Fitting a minibinder to a DDT domain-containing protein

A methionine sits in a loop between two target helices, with a tyrosine, a leucine and a valine nearby and a pair of arginines just beyond. This site belongs to a DDT domain-containing protein from Planctomycetota, and the binder is a 70-residue helical miniprotein. Every structure here is a computed model, and every outcome a prediction drawn from such models.

Target sequence: MSSEPSIYEIAQQTRYPVDAFIFIQRGLDFTVRRIHGDVPKDLDPEDDSTNRHVSGQELCEGLREFAISQYGLMARTVLRRFKIYATEDFGHLVFAMVDAGAMRKTEEDSIADFVDVYDFSDAFGSELQLSQ

Starting binder: DLEELLEEMKANGEHFFNSFMALLLRFRDDPEVFRRVLEFWKEYLKENMGFSDEELEEMEEEIREIIRNQ

Predicted structure:
Amino acid sequence: MSSEPSIYEIAQQTRYPVDAFIFIQRGLDFTVRRIHGDVPKDLDPEDDSTNRHVSGQELCEGLREFAISQYGLMARTVLRRFKIYATEDFGHLVFAMVDAGAMRKTEEDSIADFVDVYDFSDAFGSELQLSQ
Amino acid sequence: DLEELLEEMKANGEHFFNSFMALLLRFRDDPEVFRRVLEFWKEYLKENMGFSDEELEEMEEEIREIIRNQ
């Protein structure tokens, strides 16, 4: 169906490792499901302008939650390993995939939507949330 | 024994980061067990997630700071 480049090919053109792109893809799927529910099998994109779009700010919030669910207190450290230091990095990863044809955006979508959505020290420096 | 527990935790996968942090907190007053758990976790991160030695040193400092503040 799609002839889009692989995420390995996309990563080779950026400063980000492949794991960063994998994280974004998984986190986007998580975020879309959180906001819009499971994907309907018969969704017709041409009939419906209410696509399953997620704003940059919504994606940043979903990525925060997803990272915490995957990495807990080490979320910031793992994201740093992926070269992700701030919410703007999420934007760079998303737009790298958009530019390669692997992801769609609307006209209103802009890298600016990802700037300073939250501070990583606040978002990922949360209190310990482990069961005893 | 501890080695068997650590291997079982690794094999079971899910929520791995939270499980190891909980274990480090549990044994924070037992320096030998704490060290063994921490070194096991650091080796896992190096082998499976590509953490560098520098990243592992930084992670260890962060973990010890978290533990001190509990």

That methionine is the target's Met74, initially contacted by binder residues Phe17, Trp41, Met59 and Ile63. A script picks the mutations, and each variant is built from, and compared with, the best design so far.

What does A22N/F51L/Q70R do? The binder's Ala22 rests on target Leu130, Phe51 lies against target Val78 and Arg81, and Gln70 grazes target Leu128. Predicted binding is improved, and all three mutations are kept. Asn22 brushes Ser131, Leu51 retains Arg81, and Arg70 reaches Leu73 and hydrogen bonds to the Ser126 backbone, although binder Glu55 stops packing on Arg81. No single mutation can be credited.

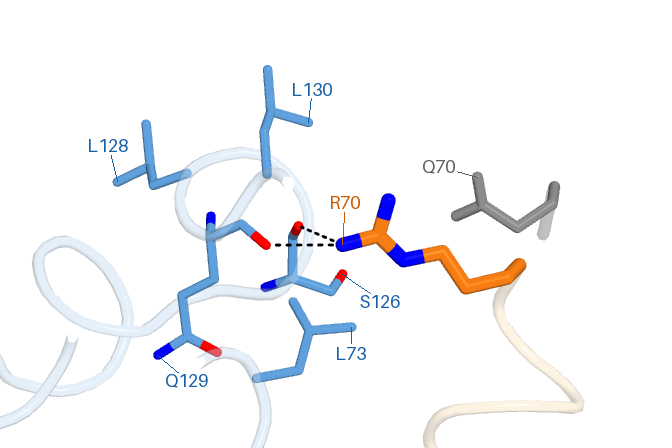
Q70R near target Leu73, Ser126 and Leu128, with the old side chain gray, the new one orange and target residues blue. Dashes in these pictures mark polar contacts in a single prediction; the text counts only contacts that most of the models share.

How does G50Q/L51I fare? In this binder loop, Gly50 just touches target Arg81 and Leu51 packs against it. The calculation disfavors the pair. Both new residues only skim Arg81. Isoleucine's branching may fit poorly, or the loop may need glycine's flexibility.

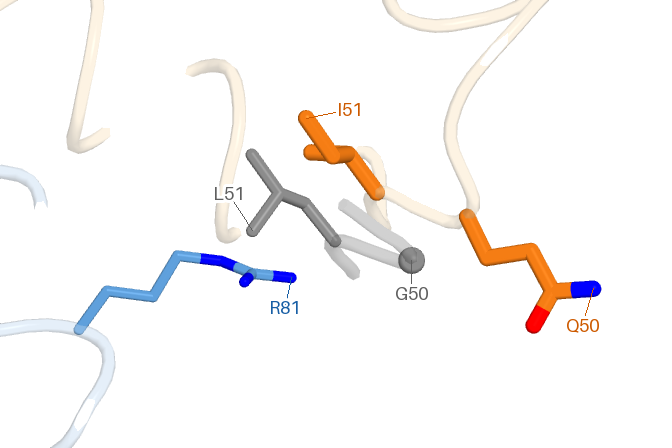
G50Q and L51I beside target Arg81.

What about F20M/L51F? Binder Phe20 has no lasting target contact, while Leu51 leans on target Arg81. This variant ranks higher and becomes the best design so far. Met20 also stays off the target, and the restored Phe51 packs on Arg81. A flat ring can suit an arginine, but the largely unchanged contacts leave the gain unexplained.

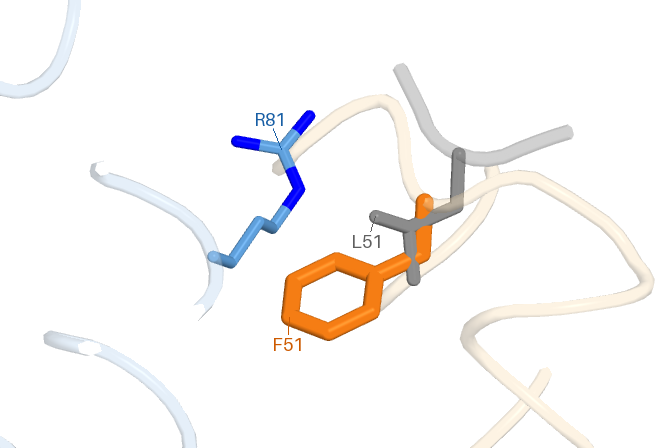
L51F beside target Arg81.

What happens with E55A/R70H? Binder Glu55 forms a salt bridge with target Arg81, and Arg70 contacts target Leu73 and the Leu128 backbone. Predicted affinity decreases. Ala55 hardly reaches Arg81, and His70 makes no stable contact. The lost charge pair is a plausible cause, though both positions change together.

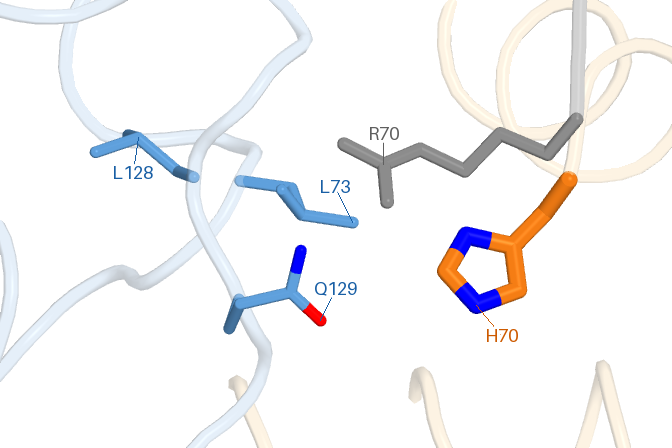
R70H near target Leu73, Leu128 and Gln129.

Where does N22K/M59A land? Binder Asn22 now sits against target Leu130, and Met59 covers target Met74 and Thr77. The calculation favors the variant, so both mutations carry forward. Lys22 keeps Leu130 and adds a hydrogen bond to the Ser131 backbone, a natural role for a long chain with a polar tip. Ala59 makes only glancing contact, while binder Met49 gains packing on target Val78. Either mutation could be responsible.

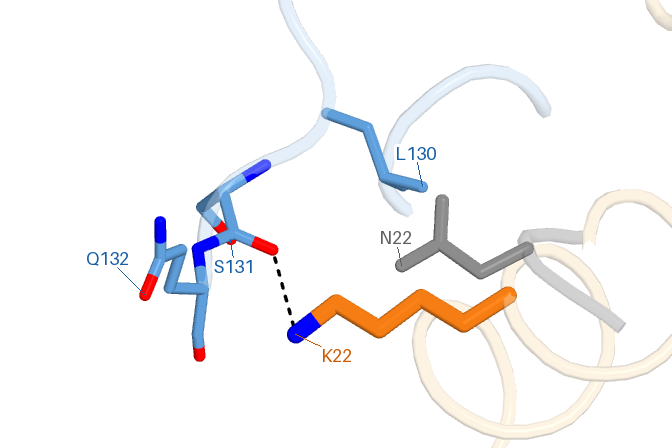
N22K near target Leu130, Ser131 and Gln132.

What comes of E55W, which replaces the binder glutamate paired with target Arg81? Predicted binding is sharply reduced. Trp55 packs on target Thr77 and Arg81, but the salt bridge is gone and binder Met49 loses target Val78. Bulk seems a poor substitute for negative charge here.

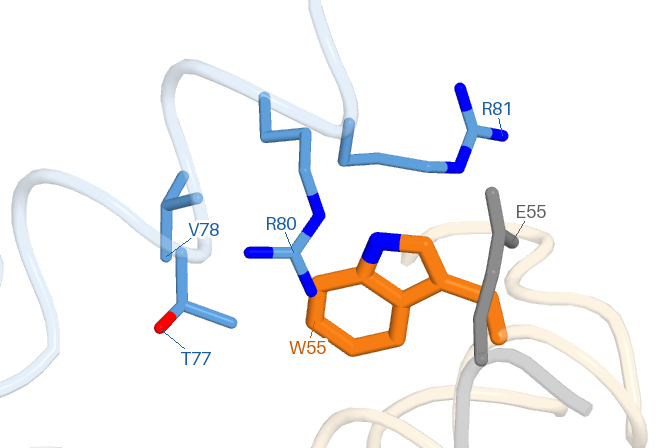
E55W among target Thr77, Val78, Arg80 and Arg81.

What does R70Q do alone? Binder Arg70 lies on target Leu73 and hydrogen bonds to the Leu128 backbone. Predicted binding is essentially unchanged, and Arg70 stays. Gln70 merely grazes Leu73, so the arginine's contacts appear to add little. That points toward E55A as the cause of the drop with E55A/R70H.

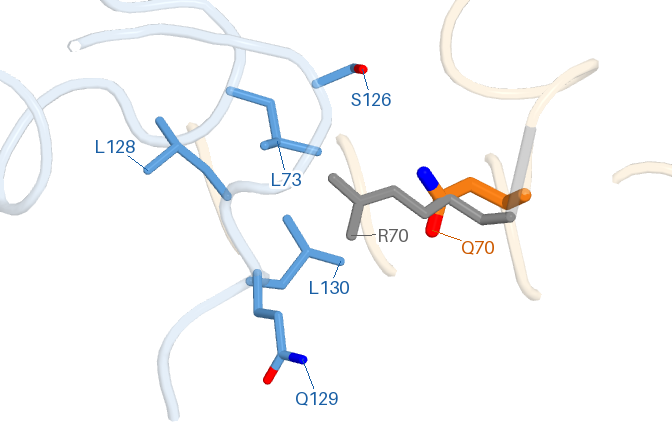
R70Q near target Leu73, Ser126 and Leu128.

How about E3Q/N18I? Binder Glu3 makes no regular target contact, and Asn18 hydrogen bonds to target Ser131. The variant ranks about level and is not adopted. Gln3 remains off the interface, while Ile18 packs on target Leu130, perhaps trading a polar contact for a nonpolar one of similar worth.

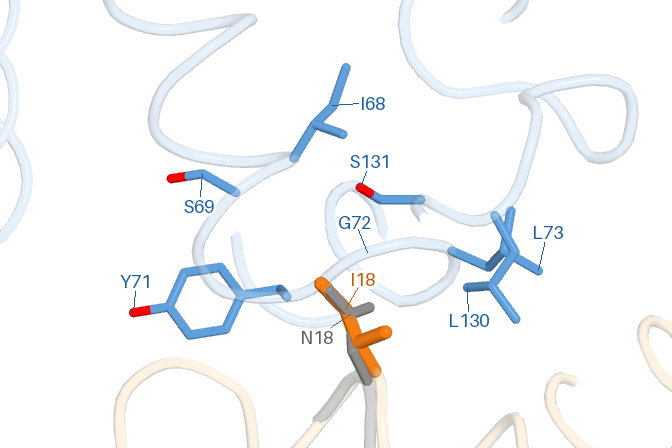
N18I near target Leu73, Leu130 and Ser131.

What follows from F17W/M21R/K22R? Binder Phe17 packs against target Tyr71, Met74 and Val78, Met21 against Leu73, Met74 and Leu130, and Lys22 contacts Leu130 and Ser131. The variant ranks far lower. It has no reliable modeled pose, so new contacts cannot be read. A larger ring and a charge pushed into a hydrophobic patch are both suspects.

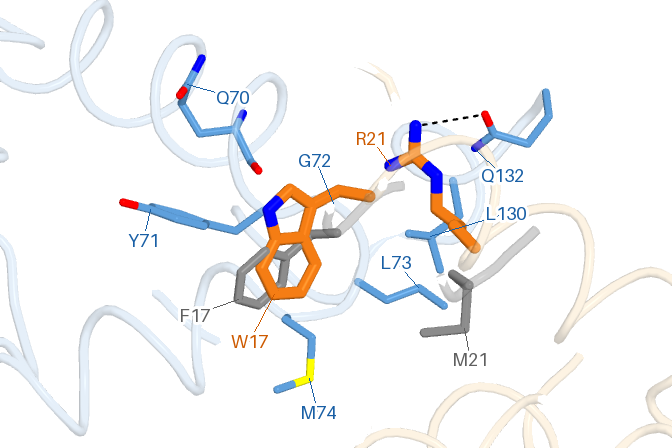
F17W and M21R near target Tyr71, Leu73, Met74 and Leu130.

What is the effect of E62D? Binder Glu62 hydrogen bonds to target Thr77 and forms a salt bridge with target Arg80. Predicted affinity increases, making this the best design so far. Asp62 keeps both interactions and also packs on Thr77. Elsewhere, binder Glu58 gains a salt bridge to Arg80, and Glu55 packs on Arg81 again. The shorter acid may let this helix settle closer to the arginines.

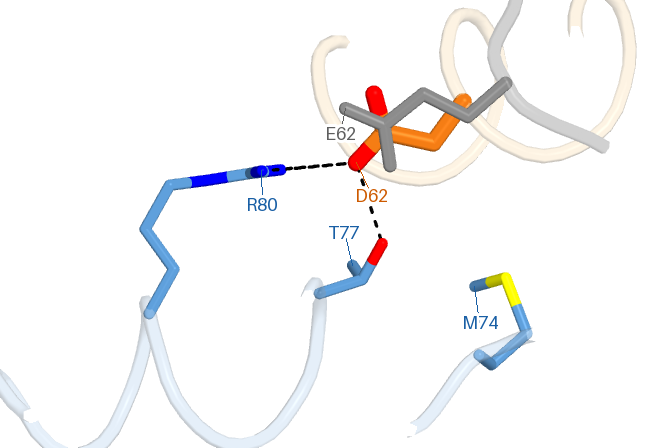
E62D near target Met74, Thr77 and Arg80.

What does S19D/I67L bring? Neither Ser19 nor Ile67 of the binder touches the target consistently. Predicted binding holds about steady, and the pair is set aside. The replacements stay off the target too, which probably explains it.

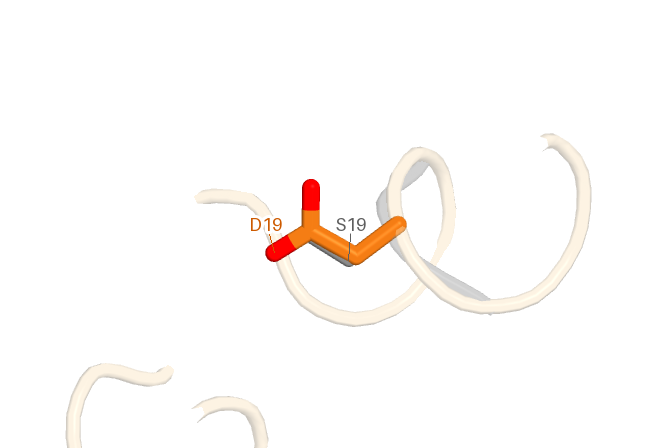
S19D, with no target residue close enough to draw.

How does M21R/E55L turn out? Binder Met21 nestles among target Leu73, Met74 and Leu130, while Glu55 packs and pairs with target Arg81. The calculation strongly disfavors the variant, and no trustworthy pose emerges. Putting charge on a nonpolar patch and removing it beside an arginine could each be costly.

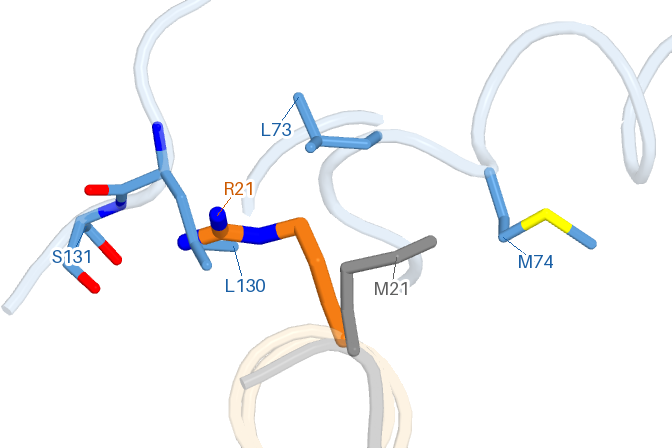
M21R near target Leu73, Met74 and Leu130, with the variant laid onto the earlier design's pose.

And H15G/R64H/R70Q? Binder His15 and Arg64 lack persistent target contacts, while Arg70 meets target Leu73 and the backbones of Ser126 and Leu128. The ranking stays about the same, and nothing is kept. Gly15 and His64 remain off the target and Gln70 just brushes Leu73, again suggesting that those backbone hydrogen bonds are dispensable.

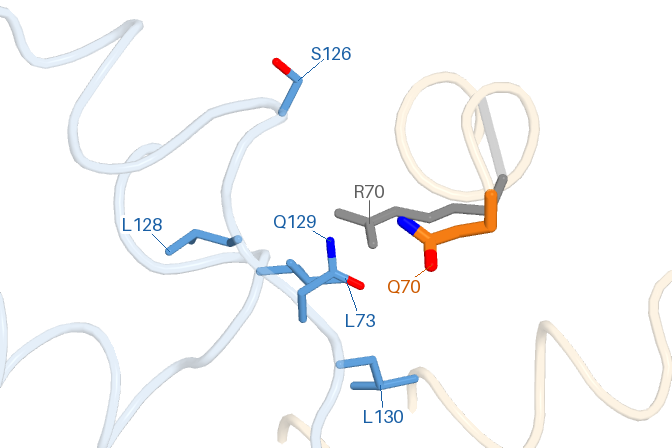
R70Q alongside target Leu73, Ser126 and Leu128.

What about R70Y, replacing that same binder arginine and its contacts with a ring? Predicted affinity is much as before, so Arg70 remains. Tyr70 packs on target Leu73 without the hydrogen bonds. This end of the binder seems to accept quite different side chains.

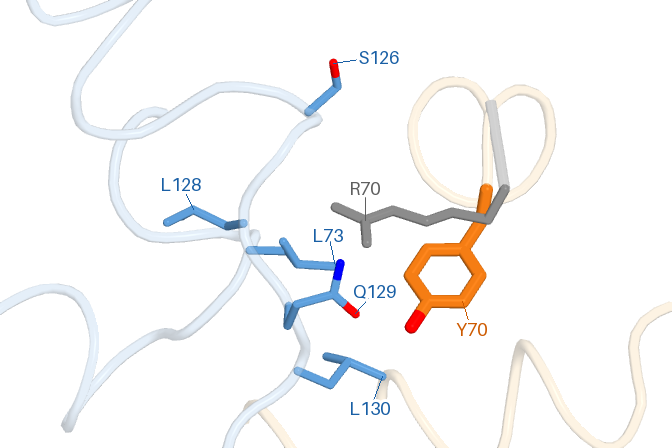
R70Y near target Leu73, Ser126 and Leu128.

What does F17M/M49F yield? Binder Phe17 contacts target Tyr71, Met74 and Val78, while Met49 packs on Tyr71 and Val78 and makes a backbone hydrogen bond to Arg81. Predicted binding is reduced. Phe49 keeps those contacts and adds target Phe82, and binder Phe51 gains Thr77. However, Met17 loses Val78, and binder Glu55 and Asp62 stop packing on Arg81 and Thr77, respectively. Moving the ring may unsettle the fit, though neither mutation is tested alone.

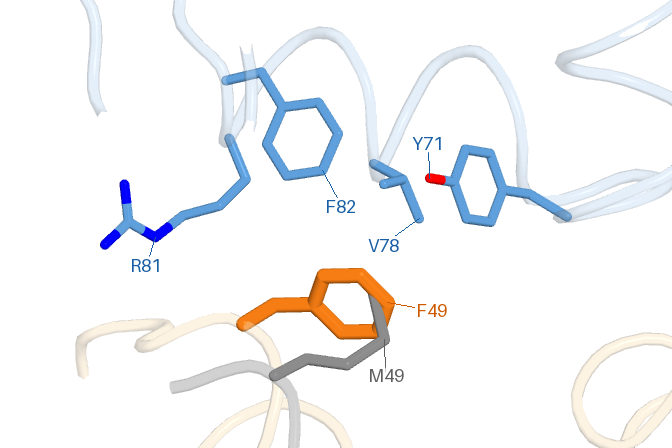
M49F among target Tyr71, Val78, Arg81 and Phe82.

What happens with F17L/M21W? Binder Phe17 and Met21 share target Met74, with the former also on Tyr71 and Val78 and the latter on Leu73 and Leu130. Predicted affinity decreases steeply, and the pose is too uncertain to interpret. Both replacements are hydrophobic, so shape probably matters here as well.

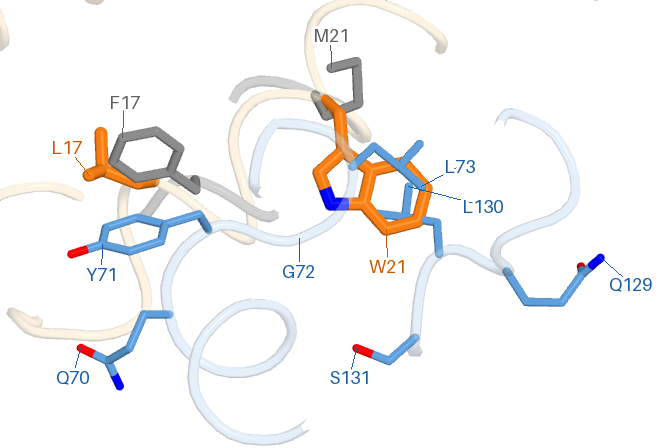
F17L and M21W near target Tyr71, Leu73 and Leu130, with the variant laid onto the earlier design's pose.

The best design overall is the E62D variant, which differs from the start by F20M/A22K/M59A/E62D/Q70R. It ranks far higher than the starting binder, and its predicted interface is confident.

Final binder: DLEELLEEMKANGEHFFNSMMKLLLRFRDDPEVFRRVLEFWKEYLKENMGFSDEELEEAEEDIREIIRNR

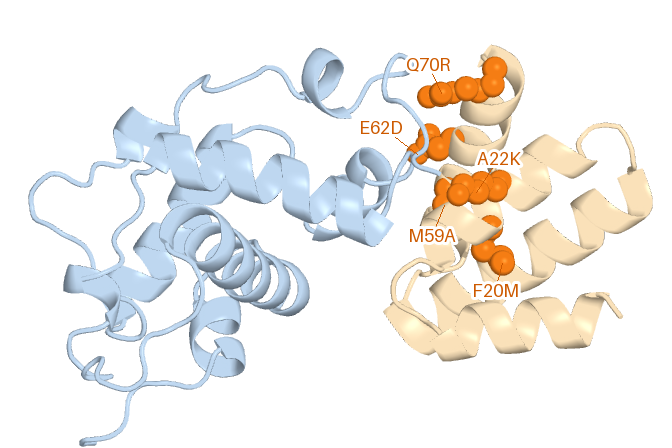
The final complex, with the target pale blue, the binder pale orange and side chains that differ from the start as orange spheres.

The predictions favor a hydrophobic center with acids alongside. Binder Phe17 and Met21 cover the target patch of Tyr71, Leu73, Met74, Val78 and Leu130, supported by Trp41, Met49, Ile63 and Ile66. Every variant altering 17 or 21 ranks lower, though always with other mutations, so a phenyl ring and a slender nonpolar chain are the safest choices there.

For target Arg80 and Arg81, the calculation favors Glu55 and the short acid Asp62, joined by Glu58, with Gly50 and Phe51 in the neighboring binder loop. Lys22 appears to suit target Leu130 and Ser131, while binder positions 18 and 70 look tolerant. The changes to avoid, on these predictions, are removing the acid at 55, placing charge or bulk at 21, and reshaping the ring at 17.